Mutating a minibinder against a teleost inositol-polyphosphate 5-phosphatase

A tryptophan on a beta strand, with hydrophobic residues nearby, marked the site on the target, an inositol-polyphosphate 5-phosphatase from teleost fish (possibly a single domain). All structures and outcomes here were computed predictions, and none was checked by experiment.

Target sequence: MRTRWIIHNQGLDLVNVHLFHDASNLIACNSSPSVYSGNRQKALRYVINRISDGSYAPVPFFLFGDFNFRLDTLSLVESLSRSADVQTVKKDSSNEVEKIICEEKDNDHKVLLHIETKLFAYLHEAVFREDNGRALLKYDKEITAFQDVITEEDIRFPPSSYPYSEDYNKPTQYMNTRCPSWCDRILMSHSARDVIHRDGGGGQQCGV

Starting binder: MKLSRERILLLAEANRRIAEAAEGLGVDQEMILPIAIEIATLDEFRDELEEIIERAKEEIERRRR

The predicted pose of the binder on its target:
Amino acid sequence: MRTRWIIHNQGLDLVNVHLFHDASNLIACNSSPSVYSGNRQKALRYVINRISDGSYAPVPFFLFGDFNFRLDTLSLVESLSRSADVQTVKKDSSNEVEKIICEEKDNDHKVLLHIETKLFAYLHEAVFREDNGRALLKYDKEITAFQDVITEEDIRFPPSSYPYSEDYNKPTQYMNTRCPSWCDRILMSHSARDVIHRDGGGGQQCGV
Amino acid sequence: MKLSRERILLLAEANRRIAEAAEGLGVDQEMILPIAIEIATLDEFRDELEEIIERAKEEIERRRR
Repeated sequence: MRTRWIIHNQGLDLVNVHLFHDASNLIACNSSPSVYSGNRQKALRYVINRISDGSYAPVPFFLFGDFNFRLDTLSLVESLSRSADVQTVKKDSSNEVEKIICEEKDNDHKVLLHIETKLFAYLHEAVFREDNGRALLKYDKEITAFQDVITEEDIRFPPSSYPYSEDYNKPTQYMNTRCPSWCDRILMSHSARDVIHRDGGGGQQCGV
Repeated sequence: MKLSRERILLLAEANRRIAEAAEGLGVDQEMILPIAIEIATLDEFRDELEEIIERAKEEIERRRR
């Protein structure tokens, strides 16, 4: 859904976006970029091209919603498991991978990482929460394909992809169904930078 | 004209609510919305957006045939 707004003689396009999620953590680890990342890239490129197709006079635009962007999971897993023993378990009657288990060599062979189709469990999960996931930003790569046409300002949230759970235990308990990522985004055209109030490099807050 | 972070988030929420209403009624249209008053206080901006959302929902209902 695209809406065009006129605010004090400034036209803006607002577009709600919902892209497809990863169906399998195992398949997401097969390549960098993953097949899922490639499919989201095509879908988002189509959306952006639709905005800019010349049907209306061009205005700054914003894209909002659940992009379902994922970390570069292959590269992340390779980095996390560098000092680990990796075991790939296959189904009894096929060559199909059922799970991947990584055990630390230096920590009494504890399970460091356990991946199945609907399971992603990492022993040191605090890394996803600490400093708003800053250590993981280098794996947040899906947006880089669009740097020529869109940007993201520092109004983004901490990673909101902690597993959602309706468990009795606690609201903050992880559902280990996927690797945490920055799925919900606010993206904008480069021309939209002229419309927003930007924070200065000196730590100033938004002044409105 | 400059939009604050809070006003951008209010616009995002307004757009989400309009999109939900359109999807629920099977309306797939581009809409040009009236001017919101942005130079007022944040509360006045929020109130203007609520009025705009309600008018957009009424227009969506009118078009759902």

The 65-residue binder paired its backbone with target Arg4 and Ile6, while both of its helices touched target Trp5. Each step mutated the parent sequence, meaning the best design so far, and only a higher-ranking variant replaced it.

Step 1 changed leucine 3 to threonine in the binder's opening loop. Leu3 had rested on target Val195 and made backbone hydrogen bonds with Val195 and His197. Predicted affinity was essentially unchanged, so the leucine stayed. Thr3 held no lasting contact and the pose shifted, but binder Ser4 and Arg7 reached target His197 and Ile196, perhaps compensating.

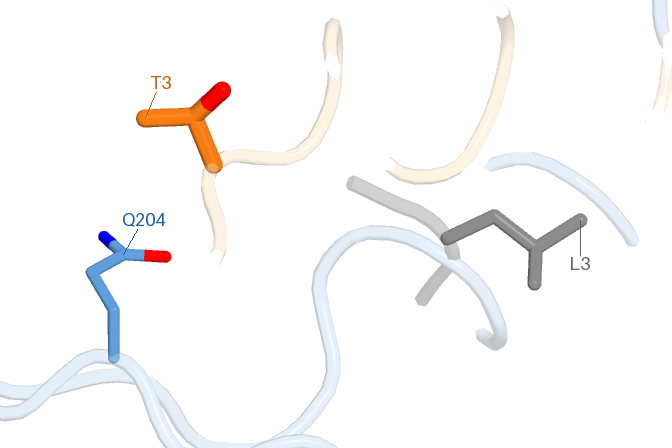
Leucine 3 to threonine near target Gln204, with the old side chain gray (overlaid on the new pose), the new one orange and the target blue. Dashes in these pictures mark polar contacts in a single prediction; the description keeps to bonds found in a majority of the models.

Step 2 changed isoleucine 37 to aspartate, at a loop position with no stable target partner. Predicted affinity rose, and the mutation was kept. Asp37 lay against target His8 and hydrogen-bonded with it, probably fastening the loop just past the paired strand.

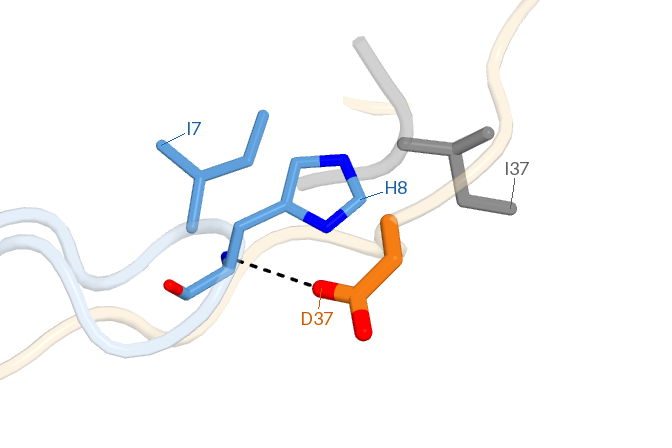
Isoleucine 37 to aspartate, with target Ile7 and His8.

Step 3 changed alanine 12 to glycine in the first helix, where Ala12 touched target Phe64. The variant ranked about level and was set aside. Gly12 only grazed target Leu14 and Phe64, suggesting that the methyl group had contributed little.

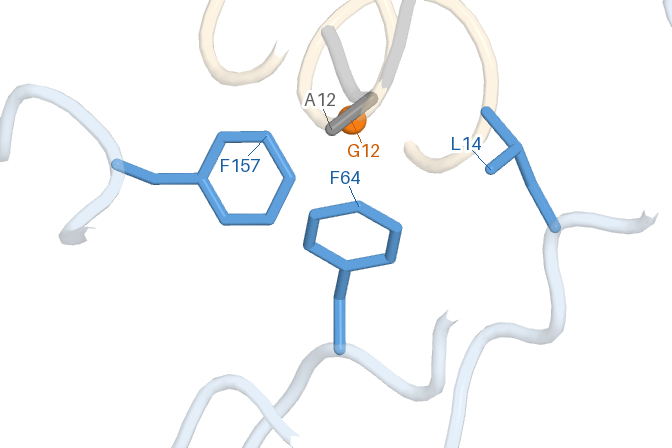
Alanine 12 to glycine, with target Leu14, Phe64 and Phe157.

Step 4 changed glutamate 30 to isoleucine on the binder's strand, where Glu30 formed a salt bridge with target Arg2. This brought a predicted gain and was carried forward. Ile30 packed against target Arg2 and Tyr56. Nonpolar contact and isoleucine's preference for strands may have outweighed the lost charge pair.

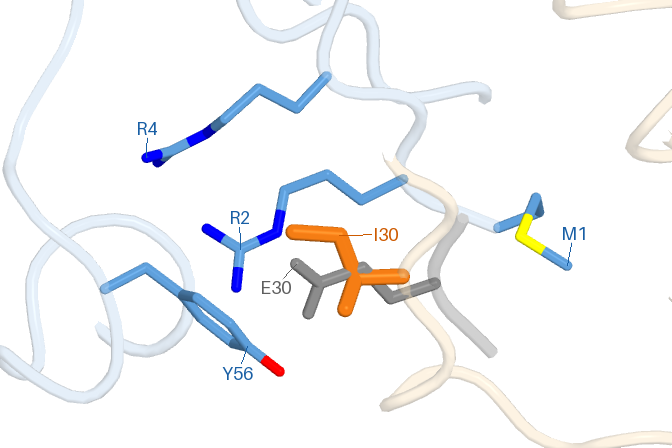
Glutamate 30 to isoleucine, with target Arg2, Arg4 and Tyr56.

Step 5 changed arginine 16 to glutamate in the first helix. Arg16 had brushed target Asn16 and Phe64. Predicted binding held steady, and the arginine remained. Glu16 hydrogen-bonded to target Asn16 and touched Phe64, but binder Gln29 lost its backbone bond to target Arg2, possibly cancelling any benefit.

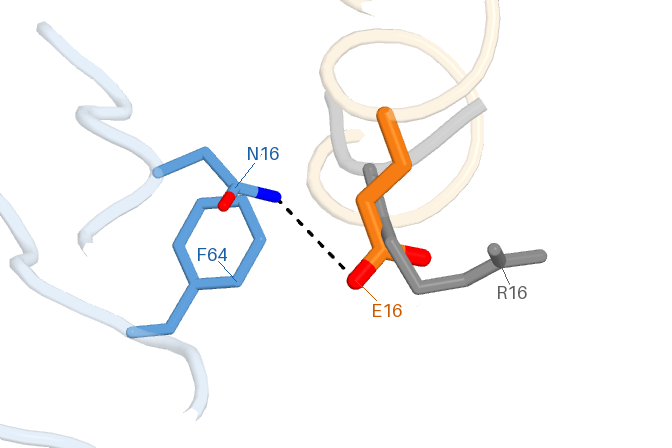
Arginine 16 to glutamate, with target Asn16 and Phe64.

Step 6 changed leucine 49 to lysine in the second helix, where Leu49 lay against target Trp5. Predicted affinity fell sharply, and the mutation was dropped. The binder could no longer be placed reliably. A charge was probably poorly tolerated in the hydrophobic packing around the tryptophan.

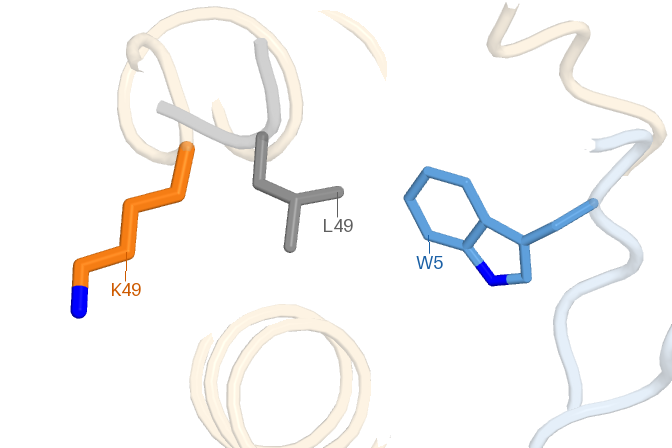
Leucine 49 to lysine, with target Trp5.

Step 7 changed alanine 12 to tyrosine, again opposite target Phe64. Predicted binding was weaker, so the alanine stayed. Despite its size, Tyr12 still touched only Phe64, and binder Arg5 lost contact with target Ile155. The rigid, polar-tipped ring may have fitted the space poorly.

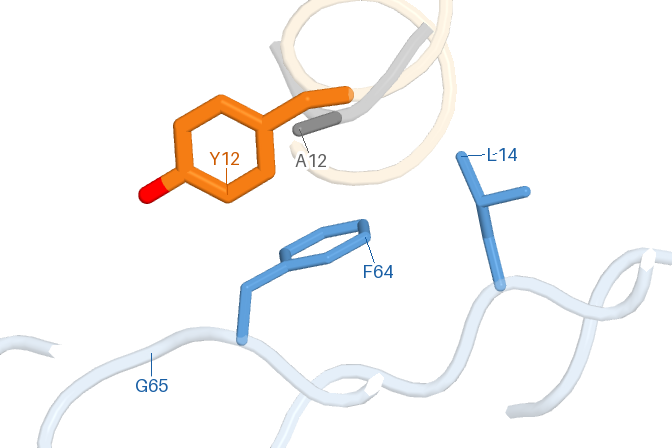
Alanine 12 to tyrosine, with target Leu14, Phe64 and Gly65.

Step 8 changed methionine 31 to glutamate on the strand, where the Met31 backbone hydrogen-bonded with target Arg2 and Arg4. The variant ranked lower and was discarded. Glu31 lost those bonds and touched target Tyr56, while binder Asp28 replaced Gln29 in pairing with Arg2. The charge apparently disturbed the strand pairing without gaining a salt bridge to either arginine.

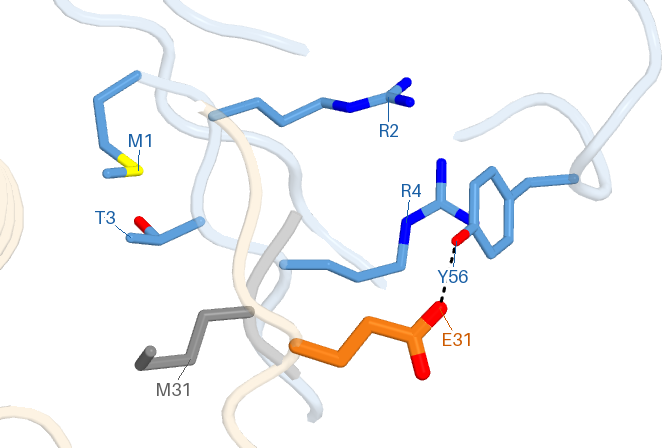
Methionine 31 to glutamate, with target Met1 through Arg4 and Tyr56.

Step 9 combined asparagine 15 to tyrosine, glutamine 29 to asparagine and isoleucine 30 to threonine. From the first helix, Asn15 had hydrogen-bonded to target Thr3 and the Leu14 backbone and touched Phe64. Loop residue Gln29 had contacted target Met1 and Arg2, and Ile30 target Arg2 and Tyr56. The predicted loss was large, and none was kept. No reliable pose emerged. Crowding by tyrosine at the asparagine's polar site was a plausible cause, though the mutations were not separated.

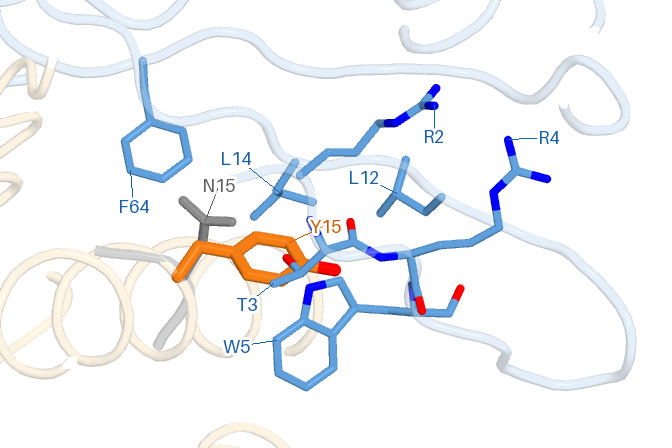
Asparagine 15 to tyrosine, overlaid on the earlier pose, with target Thr3, Trp5, Leu14 and Phe64.

Step 10 changed arginine 7 to asparagine, at a first-helix position lacking any persistent target contact. Predicted affinity hardly moved, and the parent sequence stood. Asn7 found no partner either, consistent with a minor role in this pose.

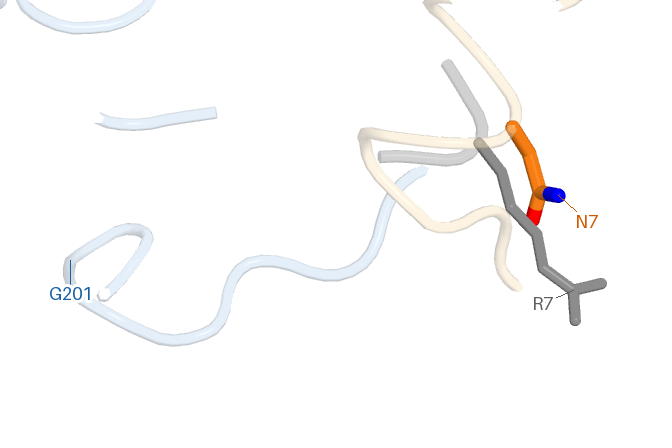
Arginine 7 to asparagine, with target Gly201.

Step 11 changed alanine 12 to methionine, replacing the methyl group that touched target Phe64. Predicted affinity was much higher, and this became the parent sequence. Met12 reached target Leu14, Phe62, Phe64 and Ile186, and elsewhere binder Met1 gained a hydrogen bond to target Gln10. A long, flexible, nonpolar chain likely filled a pocket that alanine and glycine left open and that tyrosine could not adapt to.

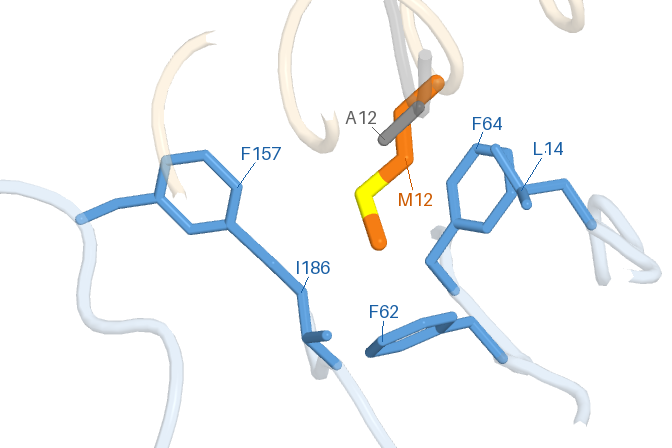
Alanine 12 to methionine, with target Leu14, Phe62, Phe64 and Ile186.

Step 12 changed methionine 31 to leucine. Met31 by then touched target Met1 as well as pairing with Arg2 and Arg4. There was no clear predicted gain or loss, so the methionine stayed. Leu31 preserved all these contacts, suggesting that another nonpolar side chain could serve equally well.

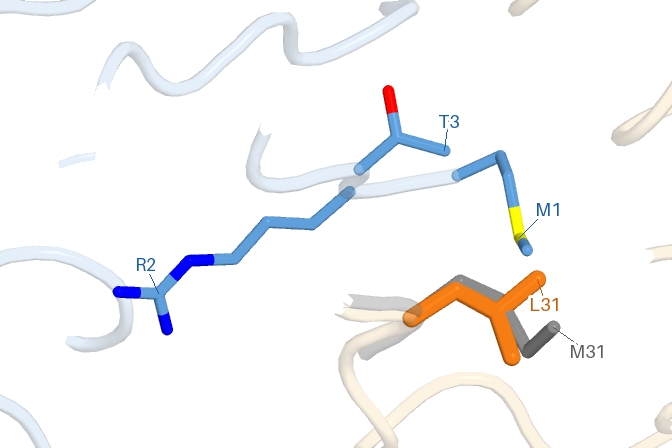
Methionine 31 to leucine, with target Met1, Arg2 and Thr3.

Step 13 combined methionine 1 to tyrosine, proline 34 to lysine and aspartate 37 to serine. The binder's terminal Met1 had contacted target Ile7, Gln10 and Gly11, strand residue Pro34 had skimmed target Ile6, and Asp37 had bonded with target His8. Predicted affinity fell, and the set was dropped. Tyr1 retained only Ile7, Lys34 leaned on Ile6, and Ser37 let go of His8. Losing the hydrogen bonds in both loops may have been responsible, but no single mutation could be blamed.

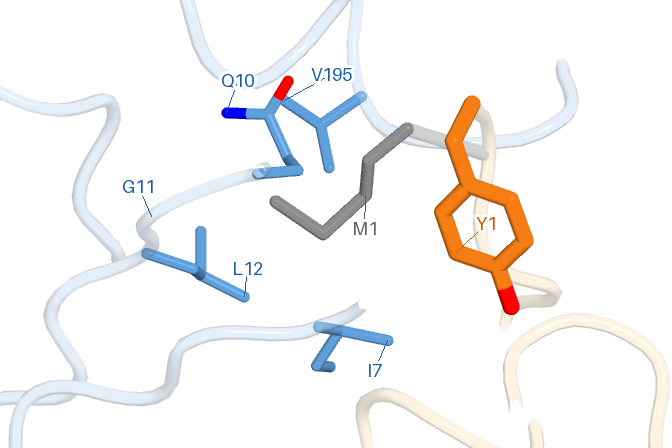
Methionine 1 to tyrosine, with target Ile7, Gln10, Gly11 and Leu12.

Step 14 combined methionine 12 to isoleucine, asparagine 15 to histidine and methionine 31 to proline. Met12 had occupied the hydrophobic pocket, Asn15 had hydrogen-bonded to target Met1, Thr3 and Leu14, and Met31 had paired with target Arg2 and Arg4. Predicted binding was weaker, leaving the parent sequence in place. Ile12 lost target Leu14 and Phe62. His15 packed more widely and kept the Thr3 bond, but lost those to the target backbone. Pro31, which has no amide hydrogen to donate, lost the strand pairing. Any of these could have contributed.

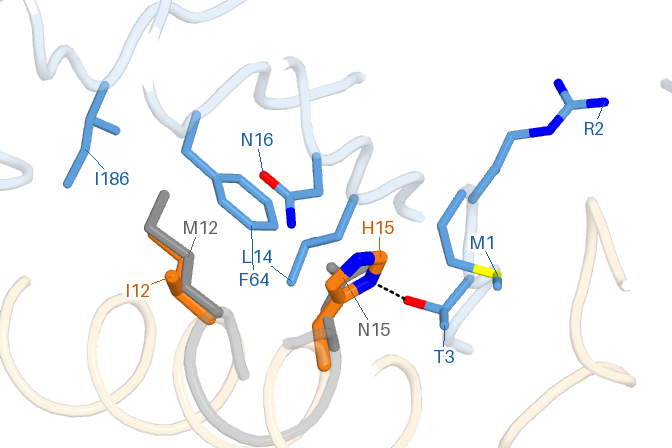
Asparagine 15 to histidine and methionine 12 to isoleucine, with target Thr3, Leu14, Phe64 and Ile186.

Step 15 combined methionine 31 to phenylalanine, isoleucine 35 to leucine and isoleucine 52 to alanine. Met31 had contacted target Met1, Arg2 and Arg4. Loop residue Ile35 had touched target Trp5 and Ile7 and paired with Ile6, while Ile52 in the second helix had touched Trp5. The variant ranked higher, and all three mutations were kept. Each new residue had the same partners as before, so the contacts did not explain the gain or show which mutation produced it.

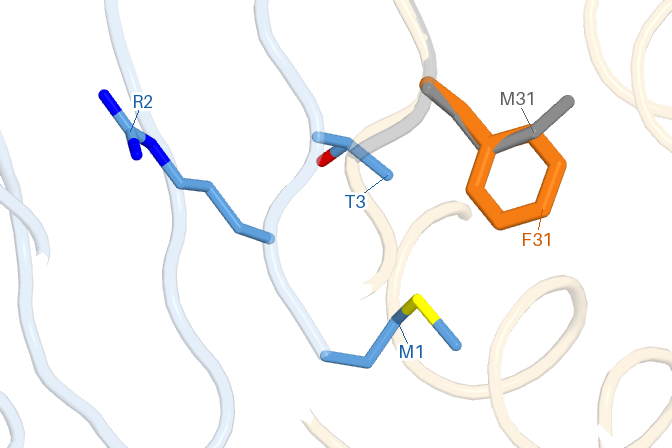
Methionine 31 to phenylalanine, with target Met1, Arg2 and Thr3.

That variant was the best overall, with far higher predicted affinity than the start and a confidently modelled interface. It carried Met12, Ile30, Phe31, Leu35, Asp37 and Ala52.

Final binder: MKLSRERILLLMEANRRIAEAAEGLGVDQIFILPLADEIATLDEFRDELEEAIERAKEEIERRRR

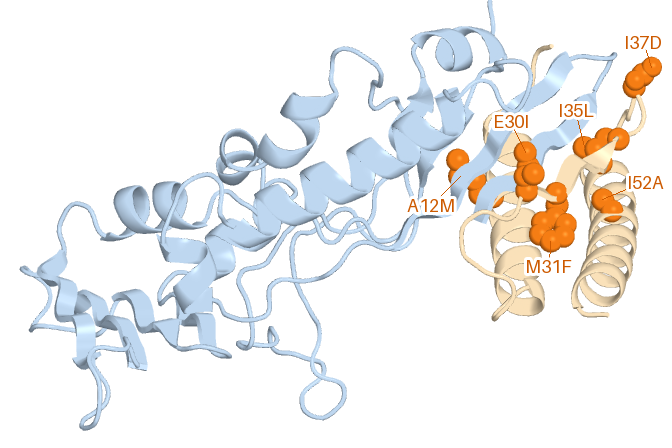
The final complex, with the target pale blue, the binder pale orange and side chains that differ from the start as orange spheres.

The predictions favored a binder whose backbone at positions 31, 33 and 35 paired with target Arg2, Arg4 and Ile6, with nonpolar side chains at 30 and 31 despite the nearby arginines. They favored flexible, hydrophobic methionine at binder position 12 for the pocket of target Leu14, Phe62, Phe64 and Ile186, and nonpolar packing around target Trp5, notably from binder Leu49. Polar residues suited places with hydrogen-bond partners: aspartate at 37 beside target His8 and, less certainly, asparagine at 15 beside target Thr3. The predictions argued against lysine at 49, tyrosine at 12 and glutamate at 31. Proline at 31 and rings at 15 also looked unfavorable, though they were tried only alongside other mutations.